# Substitutions in a minibinder against a pectinesterase inhibitor domain

This site, on a pectinesterase inhibitor domain-containing protein from Solanoideae, posed a problem of mixed chemistry: a binder had to cover exposed aromatic and aliphatic side chains while accommodating the charges of both signs around them. All structures and outcomes here were predicted by computer, and none was measured at the bench.

Target sequence: MAHSYNFAIFMILSISFTLTSVKGDLIDEICSKTDVKKVCYYALREDPRSKGAKPEGLMAIVIDLSQKNATFACNLVSTLLKGTTDPKLKSRYTLCLGNYNKASDIVAKMPDLLKSKDYYGLSANASAAIREPSTCDNNFIEPPVEVPKLREASDNLRGLIDVILVLVGFL

Starting minibinder, 66 residues: MTKRERRIVILLNRRADIYEMYLENVESVSEVAGDSGPAQAYREKLRREAERRLRLVIEMLEEVLA

Here is the predicted structure of the unmutated complex.
Amino acid sequence: MAHSYNFAIFMILSISFTLTSVKGDLIDEICSKTDVKKVCYYALREDPRSKGAKPEGLMAIVIDLSQKNATFACNLVSTLLKGTTDPKLKSRYTLCLGNYNKASDIVAKMPDLLKSKDYYGLSANASAAIREPSTCDNNFIEPPVEVPKLREASDNLRGLIDVILVLVGFL
Amino acid sequence: MTKRERRIVILLNRRADIYEMYLENVESVSEVAGDSGPAQAYREKLRREAERRLRLVIEMLEEVLA
């Protein structure tokens, strides 16, 4: 693991000057803590249920969207798998289907974790789920490249789960 | 446990998870594509992504500890 030593040095040197927080509403505060701002604002401002919602209500919205996006990704990969005869793509889409099925299973547990106030469980499950889209994406480093629709589904699901991880800190 | 203490524990665990996920992804890249030019570029992309996520977690830790 020769390249891991550079990451360890990075962790030690990652002390950064704190940026002043923006004086906005709760959604601005939440979305300031993620690097997926478009996904964060779409999830938290485009849903009518978000108006006046407390952090628990916002979490419920993002969990719901994550479940829908995981199902969408599963369906998309299944369609791509059926639509190709390239053995390389068949193998990659088969692996990706496993990844998104696992992510879907994990996010399906989250409403109960929220209801029981199992915030450690929410955080741990979100960390496990967020890995799955990336594992799928890693299969496409060499051509054929990942089709834009699948990359978009990956980015969206990963972004929504990242918002869950941020929201746990507000509960 | 207080809300503050819980948040600190969650953020520390998340910091470790970002590092572990980075290592897992780097291992996966090596298995899929070895040391090819695209693989090297992809590992650099993964490193920058991990750095951004880690910086945000460190900032959140600084806030809660302040």

The binder's first helix ran from the target's Y119 and Y120, past R131, to the loop bearing I141 and E142. Its second helix returned toward the target's K33, T34 and D35. Each mutant was compared with the baseline, the best design up to that point.

1. V26Q was predicted to be helpful and entered the baseline. Neither valine nor glutamine at this first-helix position kept a steady contact with the target, although the binder's nearby S28 gained a hydrogen bond to the target's N138. Any benefit was probably indirect.

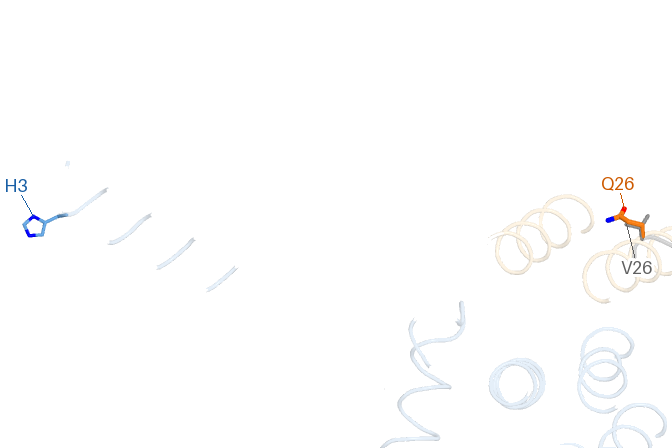
V26Q with the target's H3, showing the old side chain in gray, the new one in orange and the target in blue. Each close-up shows one of several predicted models, with close polar atoms joined by dashes; some don't hold up in repeat predictions, and the text doesn't count them.

2. I10H was expected to be a much weaker binder and was dropped. The first-helix isoleucine had nestled among the target's Y119, Y120 and V168, whereas the mutant could not be placed reliably. A polar, flat imidazole presumably suited this hydrophobic patch poorly.

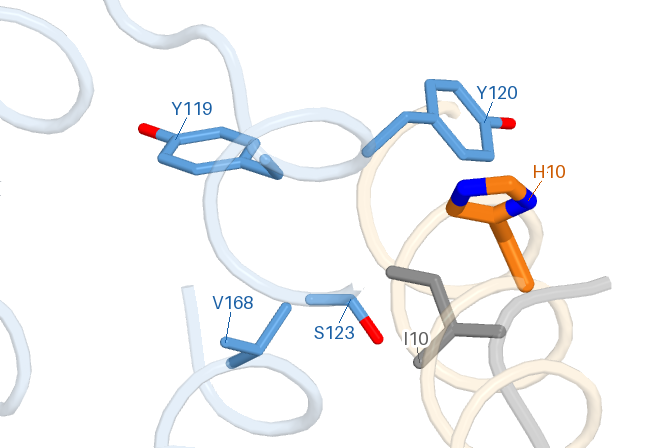
I10H laid onto the earlier design's pose, with the target's Y119, Y120, S123 and V168.

3. With M60D the modelled interface improved, and the substitution joined V26Q in the baseline. Methionine on the second helix had rested against the target's K33; aspartate kept that contact and added a salt bridge, suggesting that negative charge suited the lysine's surroundings. Elsewhere, the binder's K3 gained contact with the target's L171, while its E20 lost a salt bridge to the target's R131.

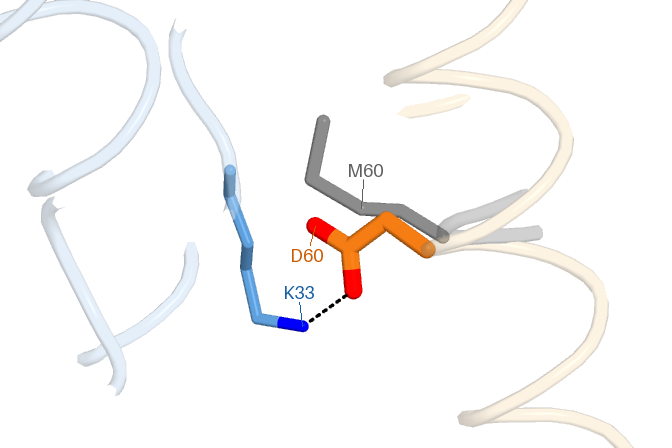
M60D beside the target's K33.

4. A33W was predicted to be harmless but no better, so the baseline stood. Like alanine, tryptophan lay against the target's I141 and E142, and it also reached N139 and hydrogen-bonded to the N138 backbone. Losses along the first helix may have offset this, as binder M21 left target I130 and binder S28 released target N138.

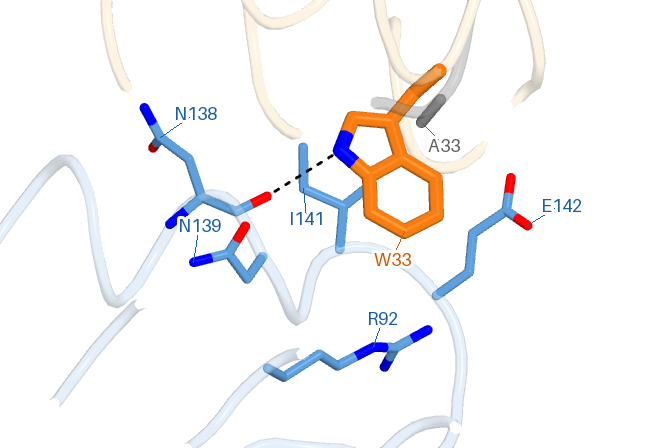
A33W with the target's N138, N139, I141 and E142.

5. P38A left the modelled interface about as good as before and was not kept. The second-helix proline had only grazed the target's I141, and alanine brushed I141 and E142 just as lightly. The proline ring seemed dispensable, even though the binder's A33 lost its contact with the target's E142.

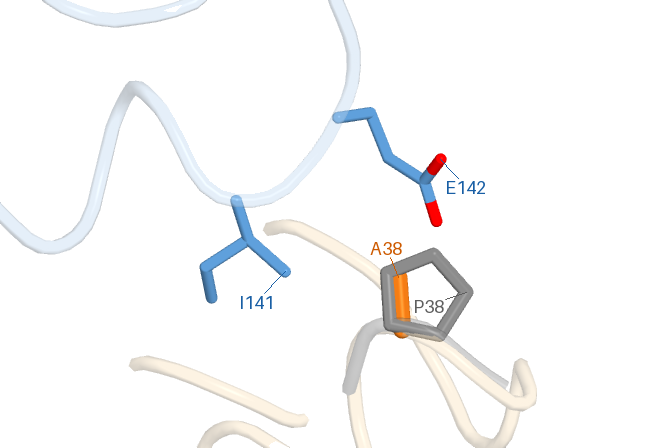
P38A near the target's I141 and E142.

6. A39M was expected to hurt and was set aside. Methionine turned a glancing second-helix contact with the target's I141 into full packing, but binder A33 came away from target I141 and E142, and binder S28 from target N138. The longer side chain may have displaced existing partners of this loop.

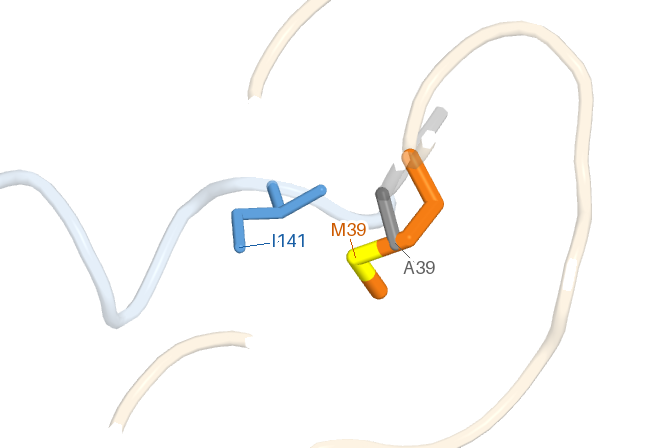
A39M beside the target's I141.

7. Y42W was predicted to be neutral, and tyrosine stayed. Tryptophan on the second helix reproduced the hydrogen bond to the target's N138 and the packing against N138 and I141, and extended to D137. Binder R7 also gained a hydrogen bond to the target's G169 backbone, but the additions brought no evident advantage.

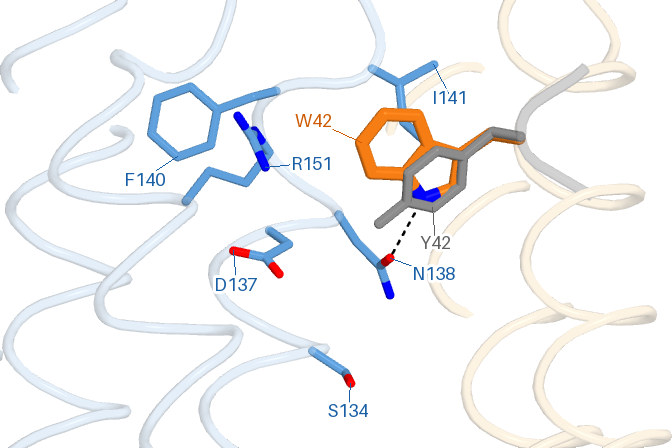
Y42W with the target's D137, N138 and I141.

8. D17T was expected neither to help nor to hurt, and was not adopted. Threonine, midway along the first helix, preserved the hydrogen bond to the target's S127 but gave up the salt bridge to R131. The binder's E20 took up that arginine, perhaps compensating; meanwhile binder R14 bonded to the target's K33 backbone, and binder K3 left target L171.

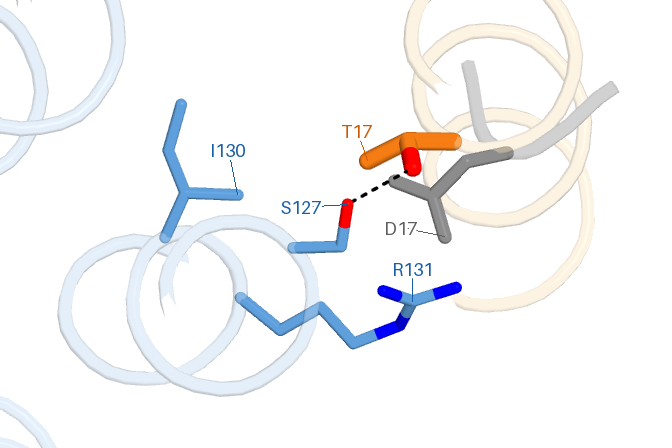
D17T with the target's S127, I130 and R131.

9. L56F was predicted to be harmless, without displacing the baseline. The second-helix leucine had lain across the target's K33, T34 and D35, and phenylalanine covered the same stretch plus S32. Either large nonpolar side chain apparently served.

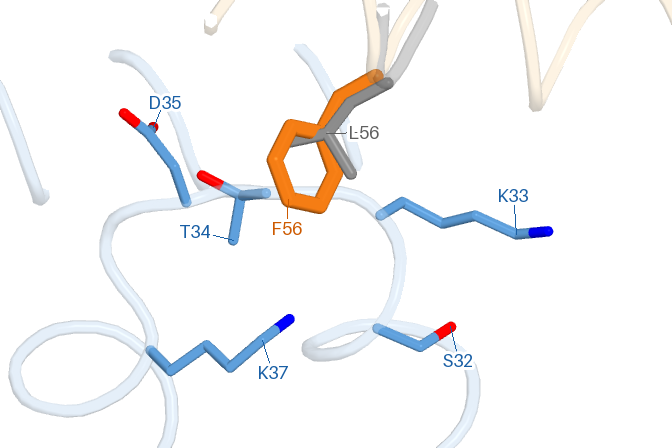
L56F with the target's S32, K33, T34 and D35.

10. With D17Q the modelled interface held level, so aspartate remained. Glutamine still touched the target's S127 but made neither the hydrogen bond to it nor the salt bridge to R131, and binder K3 again left target L171. Together with the threonine mutant, this suggested that aspartate's polar bonds contributed little net benefit.

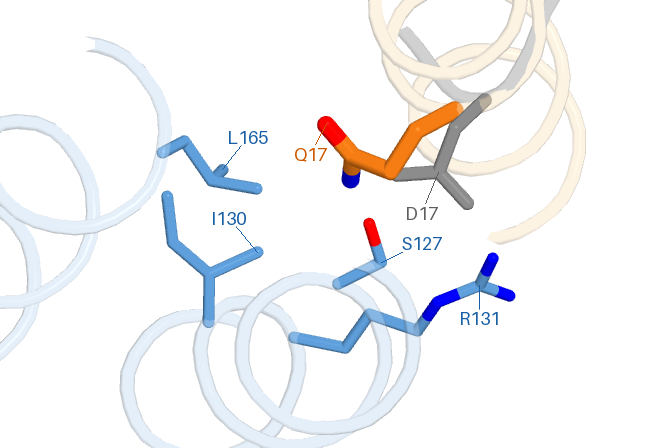
D17Q with the target's S127, I130, R131 and L165.

11. Y42A was expected to bind about as well as the baseline, which was retained. Removing the ring sacrificed both the hydrogen bond and the packing with the target's N138, leaving only contact with I141. Since alanine, tyrosine and tryptophan fared alike, this position probably mattered less than its contacts implied.

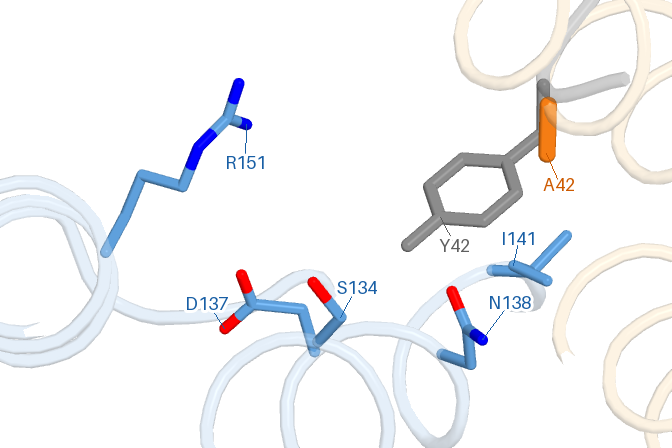
Y42A with the target's D137, N138 and I141.

12. K45E was predicted to make little difference and was not carried forward. Lysine on the second helix had placed a positive charge near the target's R151; glutamate formed a salt bridge there, and binder E49 gained another with target R158. The contacts did not explain why better charge pairing earned nothing.

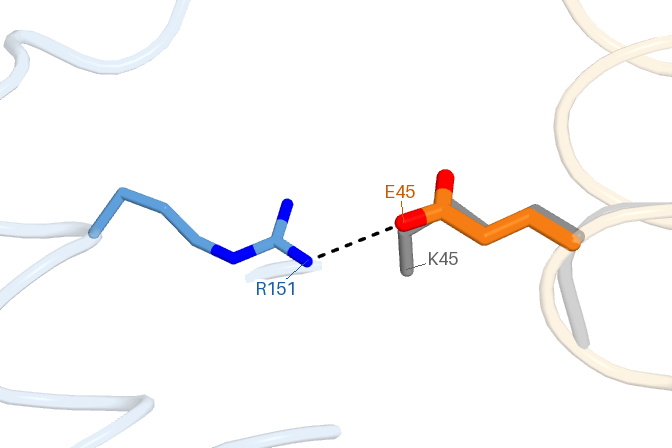
K45E beside the target's R151.

13. R6M was expected to be a weaker binder, so arginine stayed. Early in the first helix, it had lain against the target's Y119 and Y120 and hydrogen-bonded to the L171 backbone. Methionine merely skimmed Y120, and the binder's K3 lost its hold on the target's F170 and L171. The guanidinium group, able both to lie against rings and to donate hydrogen bonds, probably secured this end.

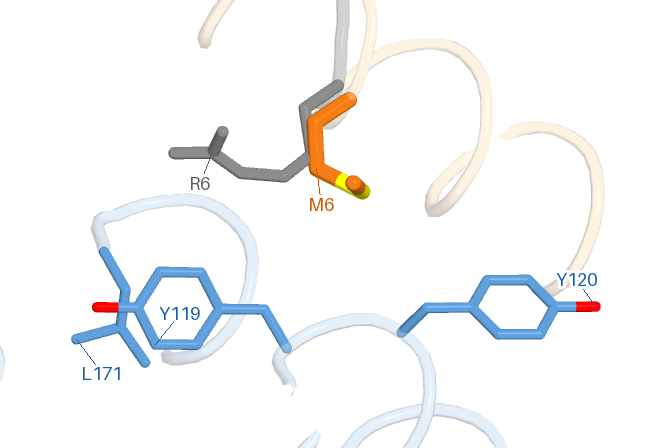
R6M with the target's Y119, Y120 and L171.

14. With L56Q the modelled interface deteriorated sharply, and the mutant was discarded. Glutamine kept contact with the target's K33 but lost T34 and D35, while binder S28 lost its bond to target N138. Given that phenylalanine was tolerated, the likely requirement was nonpolar bulk, even against these polar residues.

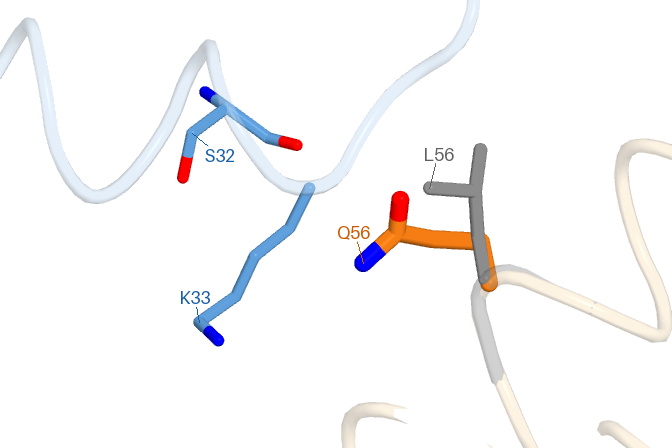
L56Q, with the old binder laid onto the new pose, beside the target's S32 and K33.

15. E49R was predicted to be very harmful and was rejected. The second-helix glutamate had scarcely reached the target's D35; arginine formed a salt bridge with it but also approached the target's R158. Despite new packing elsewhere, binder N25 and S28 lost their bonds to target N138, and binder M21 left target I130. Repulsion between the arginines may have shifted the fit.

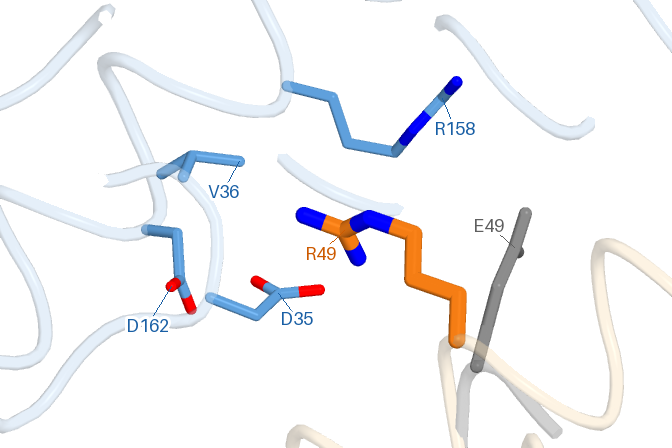
E49R with the target's D35, V36, R158 and D162.

16. P38L was expected to hurt badly, and proline remained. Leucine traded a light touch on the target's I141 for packing against P143 and V145. The binder's A39 and Y42 gained contacts nearby, but its K3 came off target F170 and L171, and its M21 off target I130. As alanine had been harmless, the added bulk probably nudged the binder out of position.

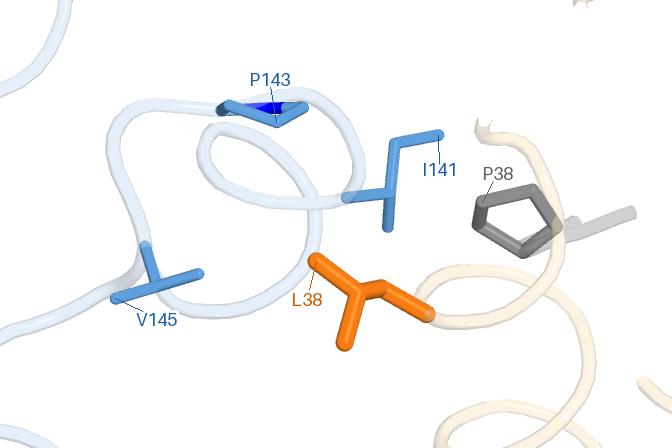
P38L with the target's I141, P143 and V145.

17. D60E was predicted to be neutral, leaving aspartate in the baseline. Glutamate still lay against the target's K33 but lacked the salt bridge, and the binder's R7 no longer sat near that like charge. An acidic side chain in the vicinity may have mattered more than one particular bridge.

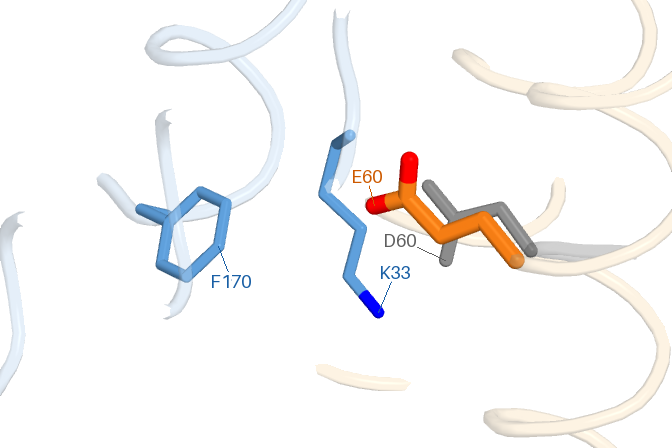
D60E with the target's K33 and F170.

18. V9A made no appreciable difference to the modelled interface and was not kept. Alanine on the first helix met the target's Y120 just as valine had, suggesting that a methyl group sufficed.

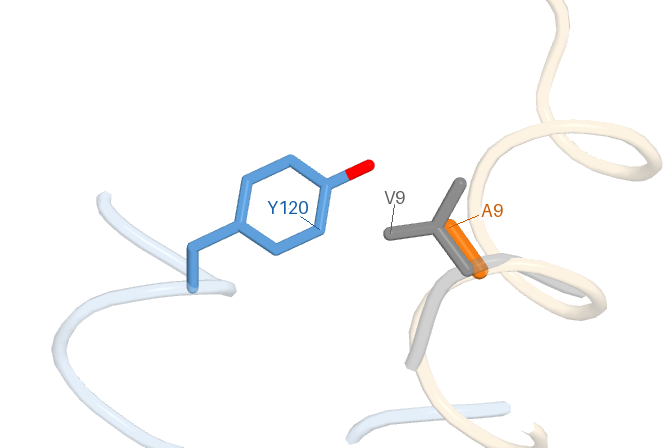
V9A beside the target's Y120.

The best design overall carried V26Q and M60D. It was predicted to be far better than the start, with a confidently modelled interface.

Its sequence: MTKRERRIVILLNRRADIYEMYLENQESVSEVAGDSGPAQAYREKLRREAERRLRLVIEDLEEVLA

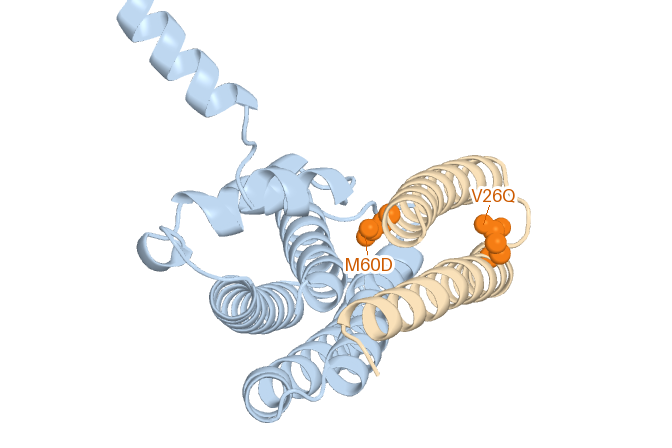
The whole final complex, with the target in pale blue, the binder in pale orange and the V26Q and M60D side chains as orange spheres.

The predictions favored a binder held by three of the tested positions: an aliphatic I10 on the target's Y120 and V168, an R6 spanning the target's tyrosines and L171 backbone, and leucine or phenylalanine at 56 across the target's K33 to D35. They also favored an acid at binder position 60, near the target's K33, and glutamine over valine at 26, for no clear reason of direct contact. Binder positions 9, 17, 33, 42 and 45 tolerated the substitutions tried without gaining from them.

The predictions argued against histidine at binder position 10, glutamine at 56, methionine at 6 and arginine at 49, near the target's R158. Beside the target's I141 loop they favored keeping binder positions 38 and 39 small, since added bulk there gained local packing at the expense of contacts elsewhere.